Side-chain choices in a minibinder for an FBD domain-containing protein

The target, an FBD domain-containing protein from Brassicaceae, or possibly one domain of it: MVCLPCLKTLQLRNVTYLNEDSLQRLLSNCPVLEDLLVDEGEVDNLRKVIVMVSSLQRLALCIPHDLDELVINTPSLKYFKIQYHSWKSHHKCLIEKMPKLREAFLDVYFPSMDRLIRSITSAKLLTFISLEDDVYIGEGFVFNQLQNLKLFLCKSNVSSLLVQLLKDSPKLRSLDLFVMEDHENSGIDGWNQPSTVPECLLSSLQTFKFLEYVGRPREREIATYILQNARRLKTATIMSQPGLYETLDMIKELALSPRASTACKLVFV

The starting binder, 72 residues long: MRRWRLADPINASEIGSGRRDGRDYVRYVVTVVFQDDDGDTLTKTVTTTVEADSATLTITLDGMEITVTVSS

Modelled complex:
């Protein structure tokens, strides 16, 4: 009789657990598990998510409620997705480095995000969604392998987070950017451009895409900055908000802006 | 109003094997146990045959969905 050693994938959707330790115990009995999905429903039942699985290659966590404890130790992980938003103080968060990570998808807001960001610095593709105000992701990390970055940020954070991630990603080849208006009307005007040009703009960035562009001053200043400094840029794509009619003024403002790359094709979609 | 909850162990056991048309196969049973607030249990059992790399099974109860892949 062969038990649990044959389980390669496990998907748990809308599951209510008997005990707060039930998930951890279940996983301890899956020594060859390669793929795990935990997609919790809206019922607040699971207060601890402890994933210590050395064989795991793909992990997706979708947790719509506050946790008391988050532990991730998955040294073989190649794909990591987490959707987790918590406004309460989180006392225990232990996320170990994922040295084989290829892709990360982060839709997150919680106090210990710096530990999460440090754990995924080996990724080649990062999707980072952080639409809340006052986001801090830590300092002193480098994404040495990152080639593709997809950023979904709110207006109040874009100057700091975009600049930080560009500076920390010296080999970046592709940037997709979405900027959401703040929940509050901020009095913050203009783009705070960096004092030094990030290395990826000078040497590696080849494609830039601005999603749901409407021509707001902050959006225009960011797009202009990228166009003026990205020396290797091959294509810049400006995508209108769905249902939005492109204006001649929107096109002219960017098309007439100086470009660091004479070969750059500017496309409006 | 009963609320079922997943009890800890998911059990997958080999229940048989053989050879058919020159190919080996293995049969598995996957057992999932649920418990309610009164301590009553409900066991769901699904069987499958693995002739190739793997087989995928889904168990549902009250909107809960548990999908597993077993392999030889």
């Amino acid at each position: 009789m062969v038990c649990l050693p044959c389980l390669k994938t496990l998907q748990l959707r809308n599951v209510t657990y008997l005990n707060e330790d039930s998930l951890q115990r279940l996983l301890s009995n899956c020594p060859v598990l390669e793929d795990l999905l935990v997609d919790e429903g809206e019922v607040d039942n699971l207060r601890k998510v402890i994933v210590m699985v050395s064989s795991l290659q793909r992990l997706a966590l979708c947790i719509p409620h506050d946790l008391d404890e988050l532990v991730i130790n998955t040294p073989s992980l190649k794909y990591f997705k987490i959707q987790y938003h918590s406004w309460k103080s989180h006392h225990k968060c232990l996320i170990e480095k994922m040295p084989k990570l290829r892709e990360a998808f982060l839709d997150v807001y919680f106090p210990s995000m710096d530990r999460l960001i440090r754990s995924i610095t080996s990724a080649k593709l990062l999707t980072f969604i952080s639409l809340e105000d006052d986001v801090y992701i830590g300092e002193g990390f480098v994404f040495n392998q990152l080639q593709n970055l997809k950023l979904f940020l709110c207006k109040s954070n874009v100057s700091s987070l975009l600049v930080q991630l560009l500076k920390d990603s010296p080999k970046l080849r592709s940037l997709d950017l979405f900027v959401m208006e703040d929940h509050e009307n901020s009095g913050i005007d203009g783009w705070n451009q960096p004092s030094t040009v990030p290395e990826c703009l000078l040497s590696s960035l080849q494609t830039f895409k601005f999603l749901e562009y409407v021509g707001r001053p902050r959006e225009r200043e960011i797009a202009t900055y990228i166009l003026q400094n990205a020396r290797r840029l091959k294509t810049a794509t400006i995508m209108s908000q769905p249902g939005l009619y492109e204006t001649l003024d929107m096109i002219k403002e960017l098309a007439l802006s100086p470009r660091a790359s004479t070969a750059c094709k500017l496309v409006f979609v | 109003m009963r609320r079922w909850r997943l009890a800890d162990p998911i059990n997958a056991s080999e229940i048989g094997s053989g050879r058919r048309d020159g190919r080996d196969y293995v049969r598995y049973v996957v057992t999932v146990v649920f418990q309610d607030d009164d301590g009553d249990t409900l066991t769901k059992t699904v069987t499958t045959t693995v002739e190739a790399d793997s087989a995928t099974l889904t168990i549902t109860l009250d909107g809960m969905e548990i999908t597993v892949t077993v392999s030889s």

All structures and effects on binding here are a model's predictions, with no assay behind them.

The site lies near the target's N-terminus. The binder's fifth strand runs alongside target residues C6 to R13, forming backbone hydrogen bonds through binder E65, T67, T69 and S71. A binder loop carrying R5, L6, D8 and I10 meets target V15 to L18 and the nearby helix. Each step makes substitutions in the best binder so far, called the reference.

Would D8R with A12V be a step backward for this binder? Yes, predicted binding worsens sharply. Binder D8 hydrogen-bonds to target S22 and forms a salt bridge with target R25, while A12, in the binder's first strand, only grazes the target. The variant cannot be placed reliably, so its contacts are unknown. Arginine may repel target R25, but the effects of the two substitutions cannot be separated.

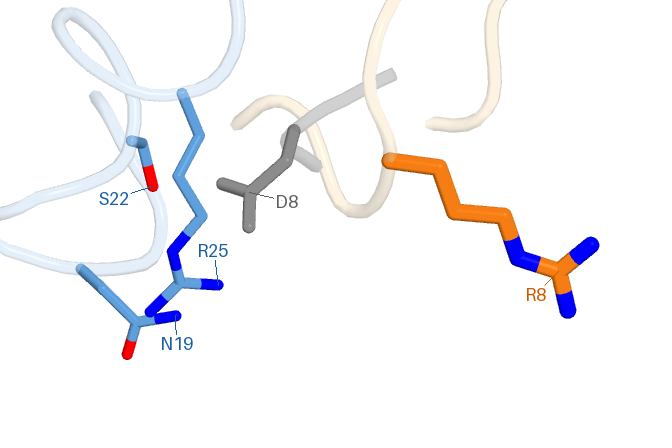
D8R overlaid on the earlier pose, with the old side chain gray, the new one orange, and target N19, S22 and R25 blue. In every panel, a dashed line is a polar contact in that particular model; the text counts only contacts that most of the models share.

Does V68M make the binder stick better to the target? Yes, it improves predicted binding and becomes the reference. Both valine and methionine at this fifth-strand position rest against target L7. With the partner unchanged, a reasonable inference is that the longer, more flexible side chain fits this nonpolar spot better.

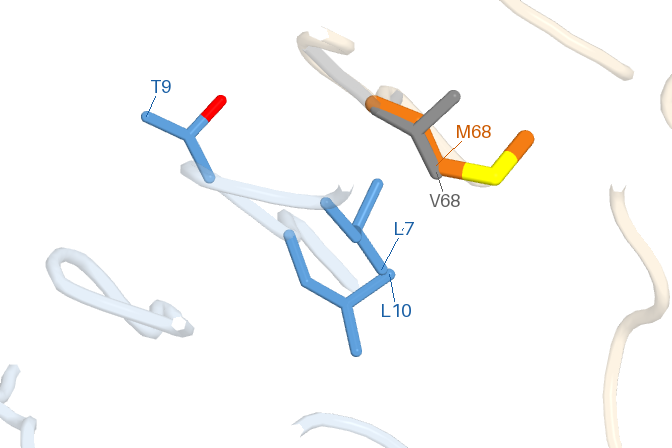
V68M with target L7, T9 and L10.

Do D8P, I10K and T69I together improve, impair or maintain binding? They likely impair it severely, and no dependable bound arrangement emerges. Proline removes the charge that pairs with target R25 and restricts the binder's loop. Lysine puts a charge where I10 touches the nonpolar target residues L4 and L26, and isoleucine replaces the threonine lying against target T9. The loop changes look more disruptive chemically, though none of the three is tested alone.

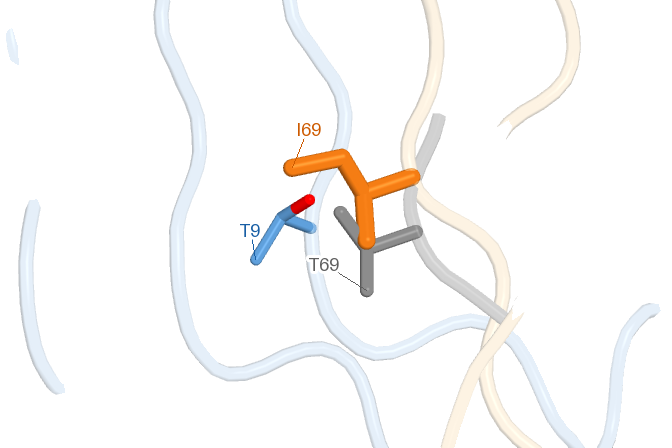
T69I overlaid on the earlier pose, beside target T9.

Do D8N, I10F and T69N undermine what the reference already does well? Yes, modelled binding weakens. Binder F10 keeps target L4 and L26 and adds target L10, while N69 preserves the backbone bonds to target K8 and T9. However, neutral N8 gives up the salt bridge, and binder S71 no longer leans on target K8. These losses may outweigh the added nonpolar contact.

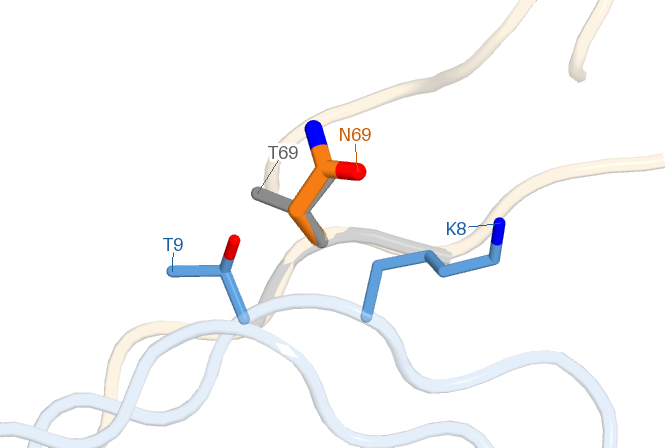
T69N with target K8 and T9.

Would T67Q set this binder back? No, the prediction is more like standing still, and the reference is kept. Like threonine, glutamine lies against target Q11 and pairs with its backbone. That pairing uses main-chain atoms, which may be why another polar side chain is tolerated.

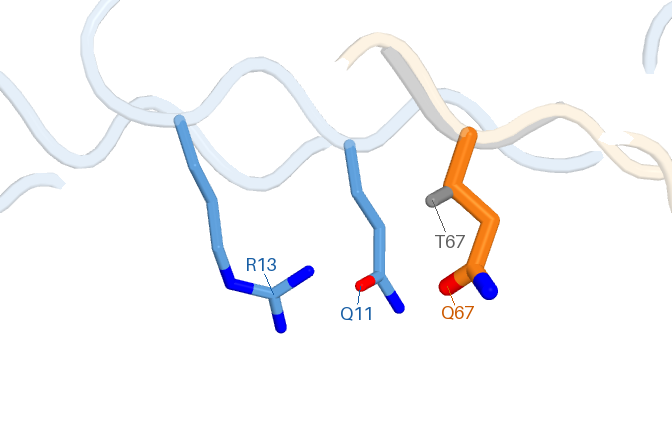
T67Q with target Q11 and R13.

Do I10M, Q35N and T69R give the binder a better grip? No, computed binding stays roughly where it was, so none is carried forward. Binder M10 still covers target L4 and L26, and N35, in the second strand, still meets target L18. Binder R69 keeps the strand pairing and adds a hydrogen bond to target T9, without evident net benefit.

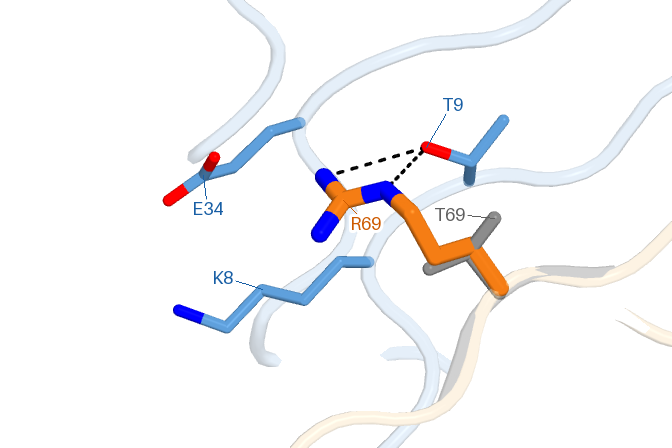
T69R with target K8, T9 and E34.

What is your estimate for L6G with I66L: improved, impaired or maintained binding? Likely impaired, and greatly, with no trustworthy placement on the target. In the reference, binder L6 nestles against target V15 and Y17 while its backbone bonds to target T16 and L18. Glycine removes that side chain and probably loosens the loop. Reshaping binder I66, which contacts target L12, may also contribute.

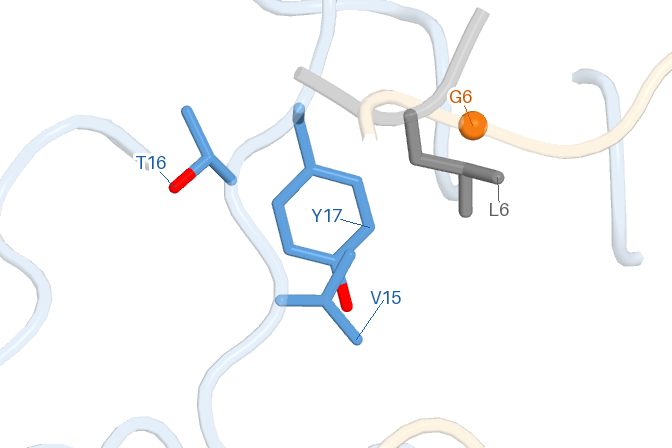
L6G with target V15, T16 and Y17.

Do L6F, T67Q and T69F erode the reference's strengths? Yes, predicted binding is far worse, and the new contacts cannot be established. T67Q is tolerated alone, so suspicion falls on the phenylalanines. A rigid ring may not fit where leucine meets target V15 and Y17, or may suit polar target T9 poorly at binder position 69.

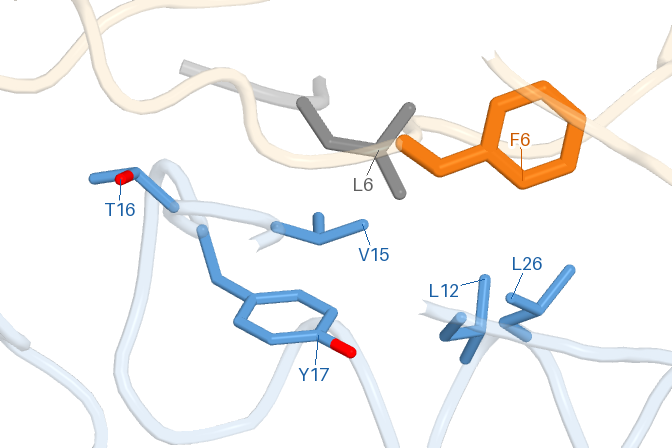
L6F overlaid on the earlier pose, with target L12, V15, T16, Y17 and L26.

Would A12I with E65T be a step backward? No, it is a large predicted step forward, and the pair enters the reference. Where alanine only brushes target C3 and L4, isoleucine sits against target L4, C6 and L7. Binder T65 keeps the backbone bond to target R13 but loses glutamate's salt bridge and packing there. Better coverage of the nonpolar patch is a plausible cause, although threonine's preference for strands could help too.

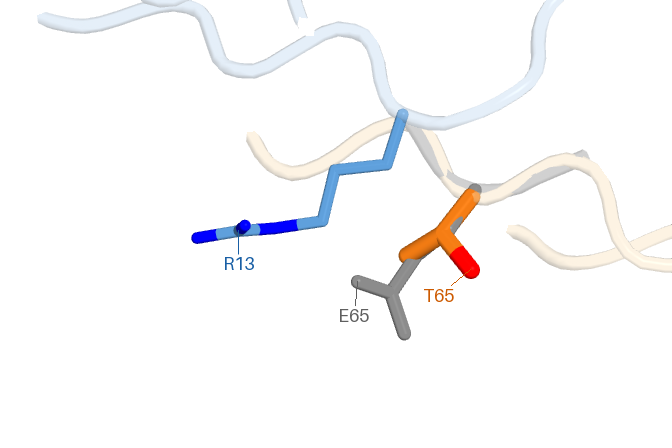
E65T beside target R13.

Do R2K, V33T and M64Q make the binder hold on more tightly? No, they make predicted binding much worse. Binder positions 2 and 33 have no lasting target contact before or after. Binder Q64, in the fifth strand, retains methionine's contacts with target N14 and V15 and adds hydrogen bonds to target T16. The contacts do not explain the loss, though a polar threonine at position 33 might unsettle the binder's fold.

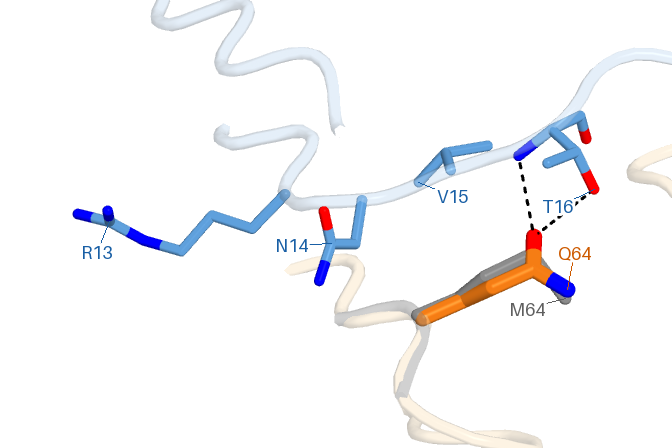
M64Q with target R13, N14, V15 and T16.

Would you expect M68V with S71T to improve, impair or maintain binding? The pair likely impairs it. Binder V68 still touches target L7, and T71 keeps serine's hydrogen bonds to target C6 and its contact with target K8. Since V68M alone is favorable, its reversal is the probable cause, though S71T is not cleared.

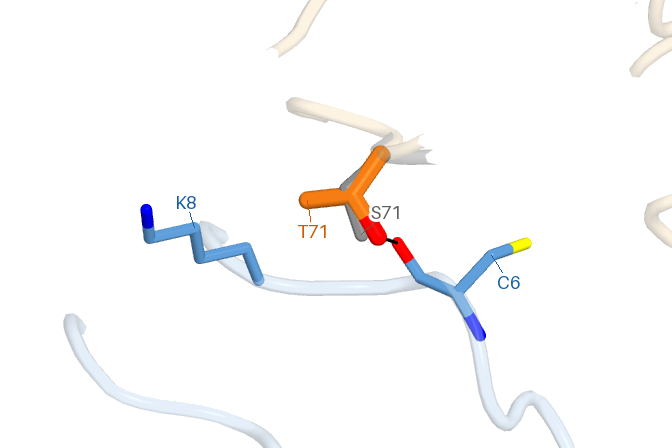
S71T with target C6 and K8.

Does L6V with S71Y undermine the reference? Yes, binding is expected to weaken. The shorter V6 holds its backbone bonds and target V15 but no longer reaches target Y17. Binder Y71 keeps the main-chain pairing with target C6 but loses serine's additional hydrogen bond there. Elsewhere, binder I12 slips off target C6, while binder D8 gains a bond to target S22 that apparently does not compensate.

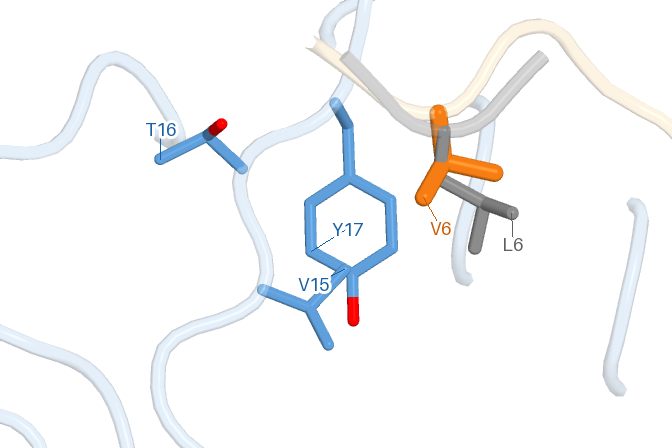
L6V with target V15, T16 and Y17.

Would R27E, T41V and A52G move the binder backward? No, they move it forward in the prediction, and all three join the reference. They lie in the binder's second strand, third strand and a loop, respectively, and none consistently touches the target in either form. Contacts leave this gain unexplained; an effect on the fold or overall charge is possible.

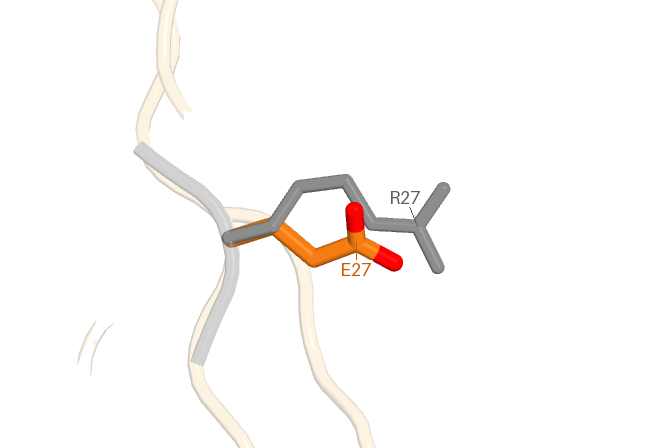
R27E, with no target residue near enough to draw.

Does M64Q with V70L make the binder stick better? No, modelled binding stays about level, and the reference stands. Binder Q64 keeps target N14 and V15 and bonds to the backbone of target T16, while L70 adds target L7 to valine's contact with target C6. This suggests that M64Q alone does not account for the earlier large loss, unless V70L or the changed reference masks its cost.

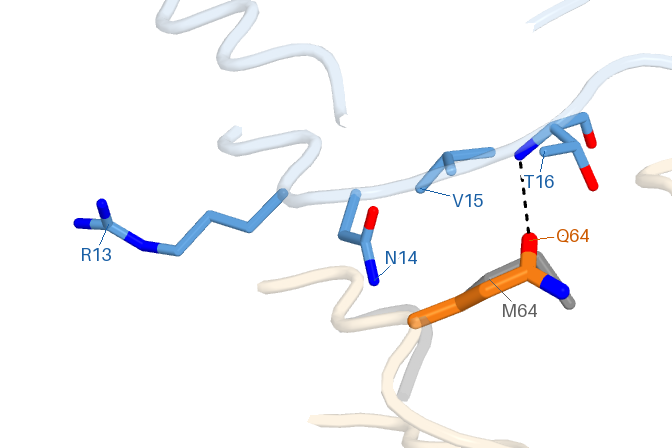
M64Q beside target R13, N14, V15 and T16.

Is binding improved, impaired or maintained by A7Y with I12A? It is likely impaired by a wide margin. In the binder's loop, Y7 settles against target L18, which alanine hardly reaches, but A12 only skims target L4 and C6, where isoleucine packs. Binder D8 also gains contact with target S22 while approaching the like-charged target D21. Losing isoleucine's nonpolar contact is a reading consistent with the earlier gain, though position 12 never changes alone.

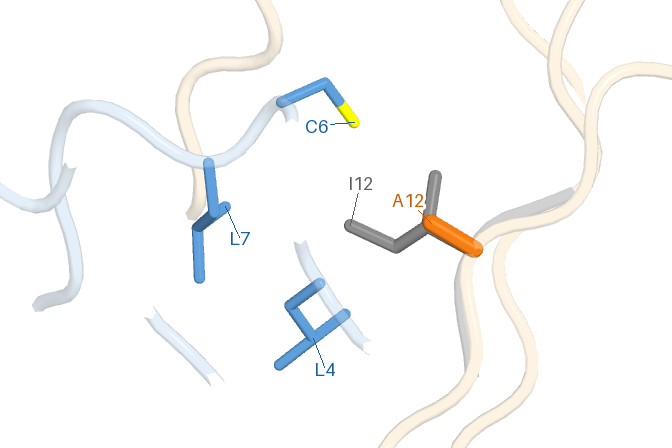
I12A with target L4, C6 and L7.

The best design overall carries A12I, R27E, T41V, A52G, E65T and V68M. It is predicted to bind far better than the start, with a confidently modelled interface.

Its sequence: MRRWRLADPINISEIGSGRRDGRDYVEYVVTVVFQDDDGDVLTKTVTTTVEGDSATLTITLDGMTITMTVSS

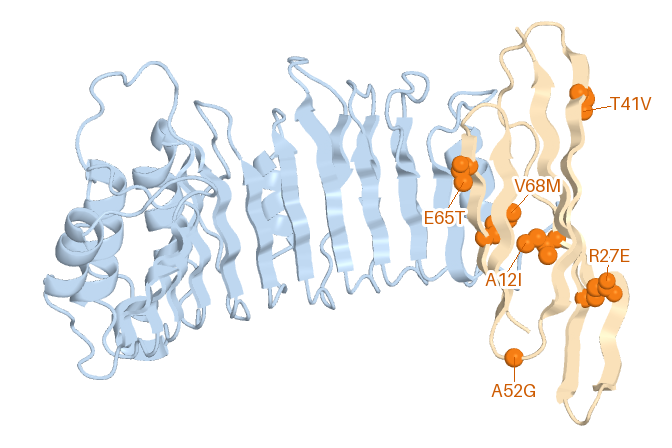
The whole final complex, with the target pale blue, the binder pale orange and side chains that differ from the start as orange spheres.

For this target, the predictions favor a binder strand paired along target C6 to R13, with nonpolar I66, M68 and V70 meeting target L12, L7 and C6. Methionine at binder position 68 is the only individually demonstrated predicted gain. Binder position 67 accepts threonine or glutamine, position 65 can do without its salt bridge, and serine remains the best-supported choice at 71.

Beside that strand, the favored binders use leucine at position 6 to span target V15 and Y17, a nonpolar residue at 10 against target L26, and isoleucine at 12 over target L4 and C6. Judging from combined substitutions, the predictions discourage shrinking or enlarging binder L6, returning position 12 to alanine, or putting a charge at 10. Every variant replacing binder D8 also fares worse, although D8 makes no steady contact in the best design. Extra hydrogen bonds to target T9 or T16 bring no evident reward, so well-fitted nonpolar contact appears the better priority.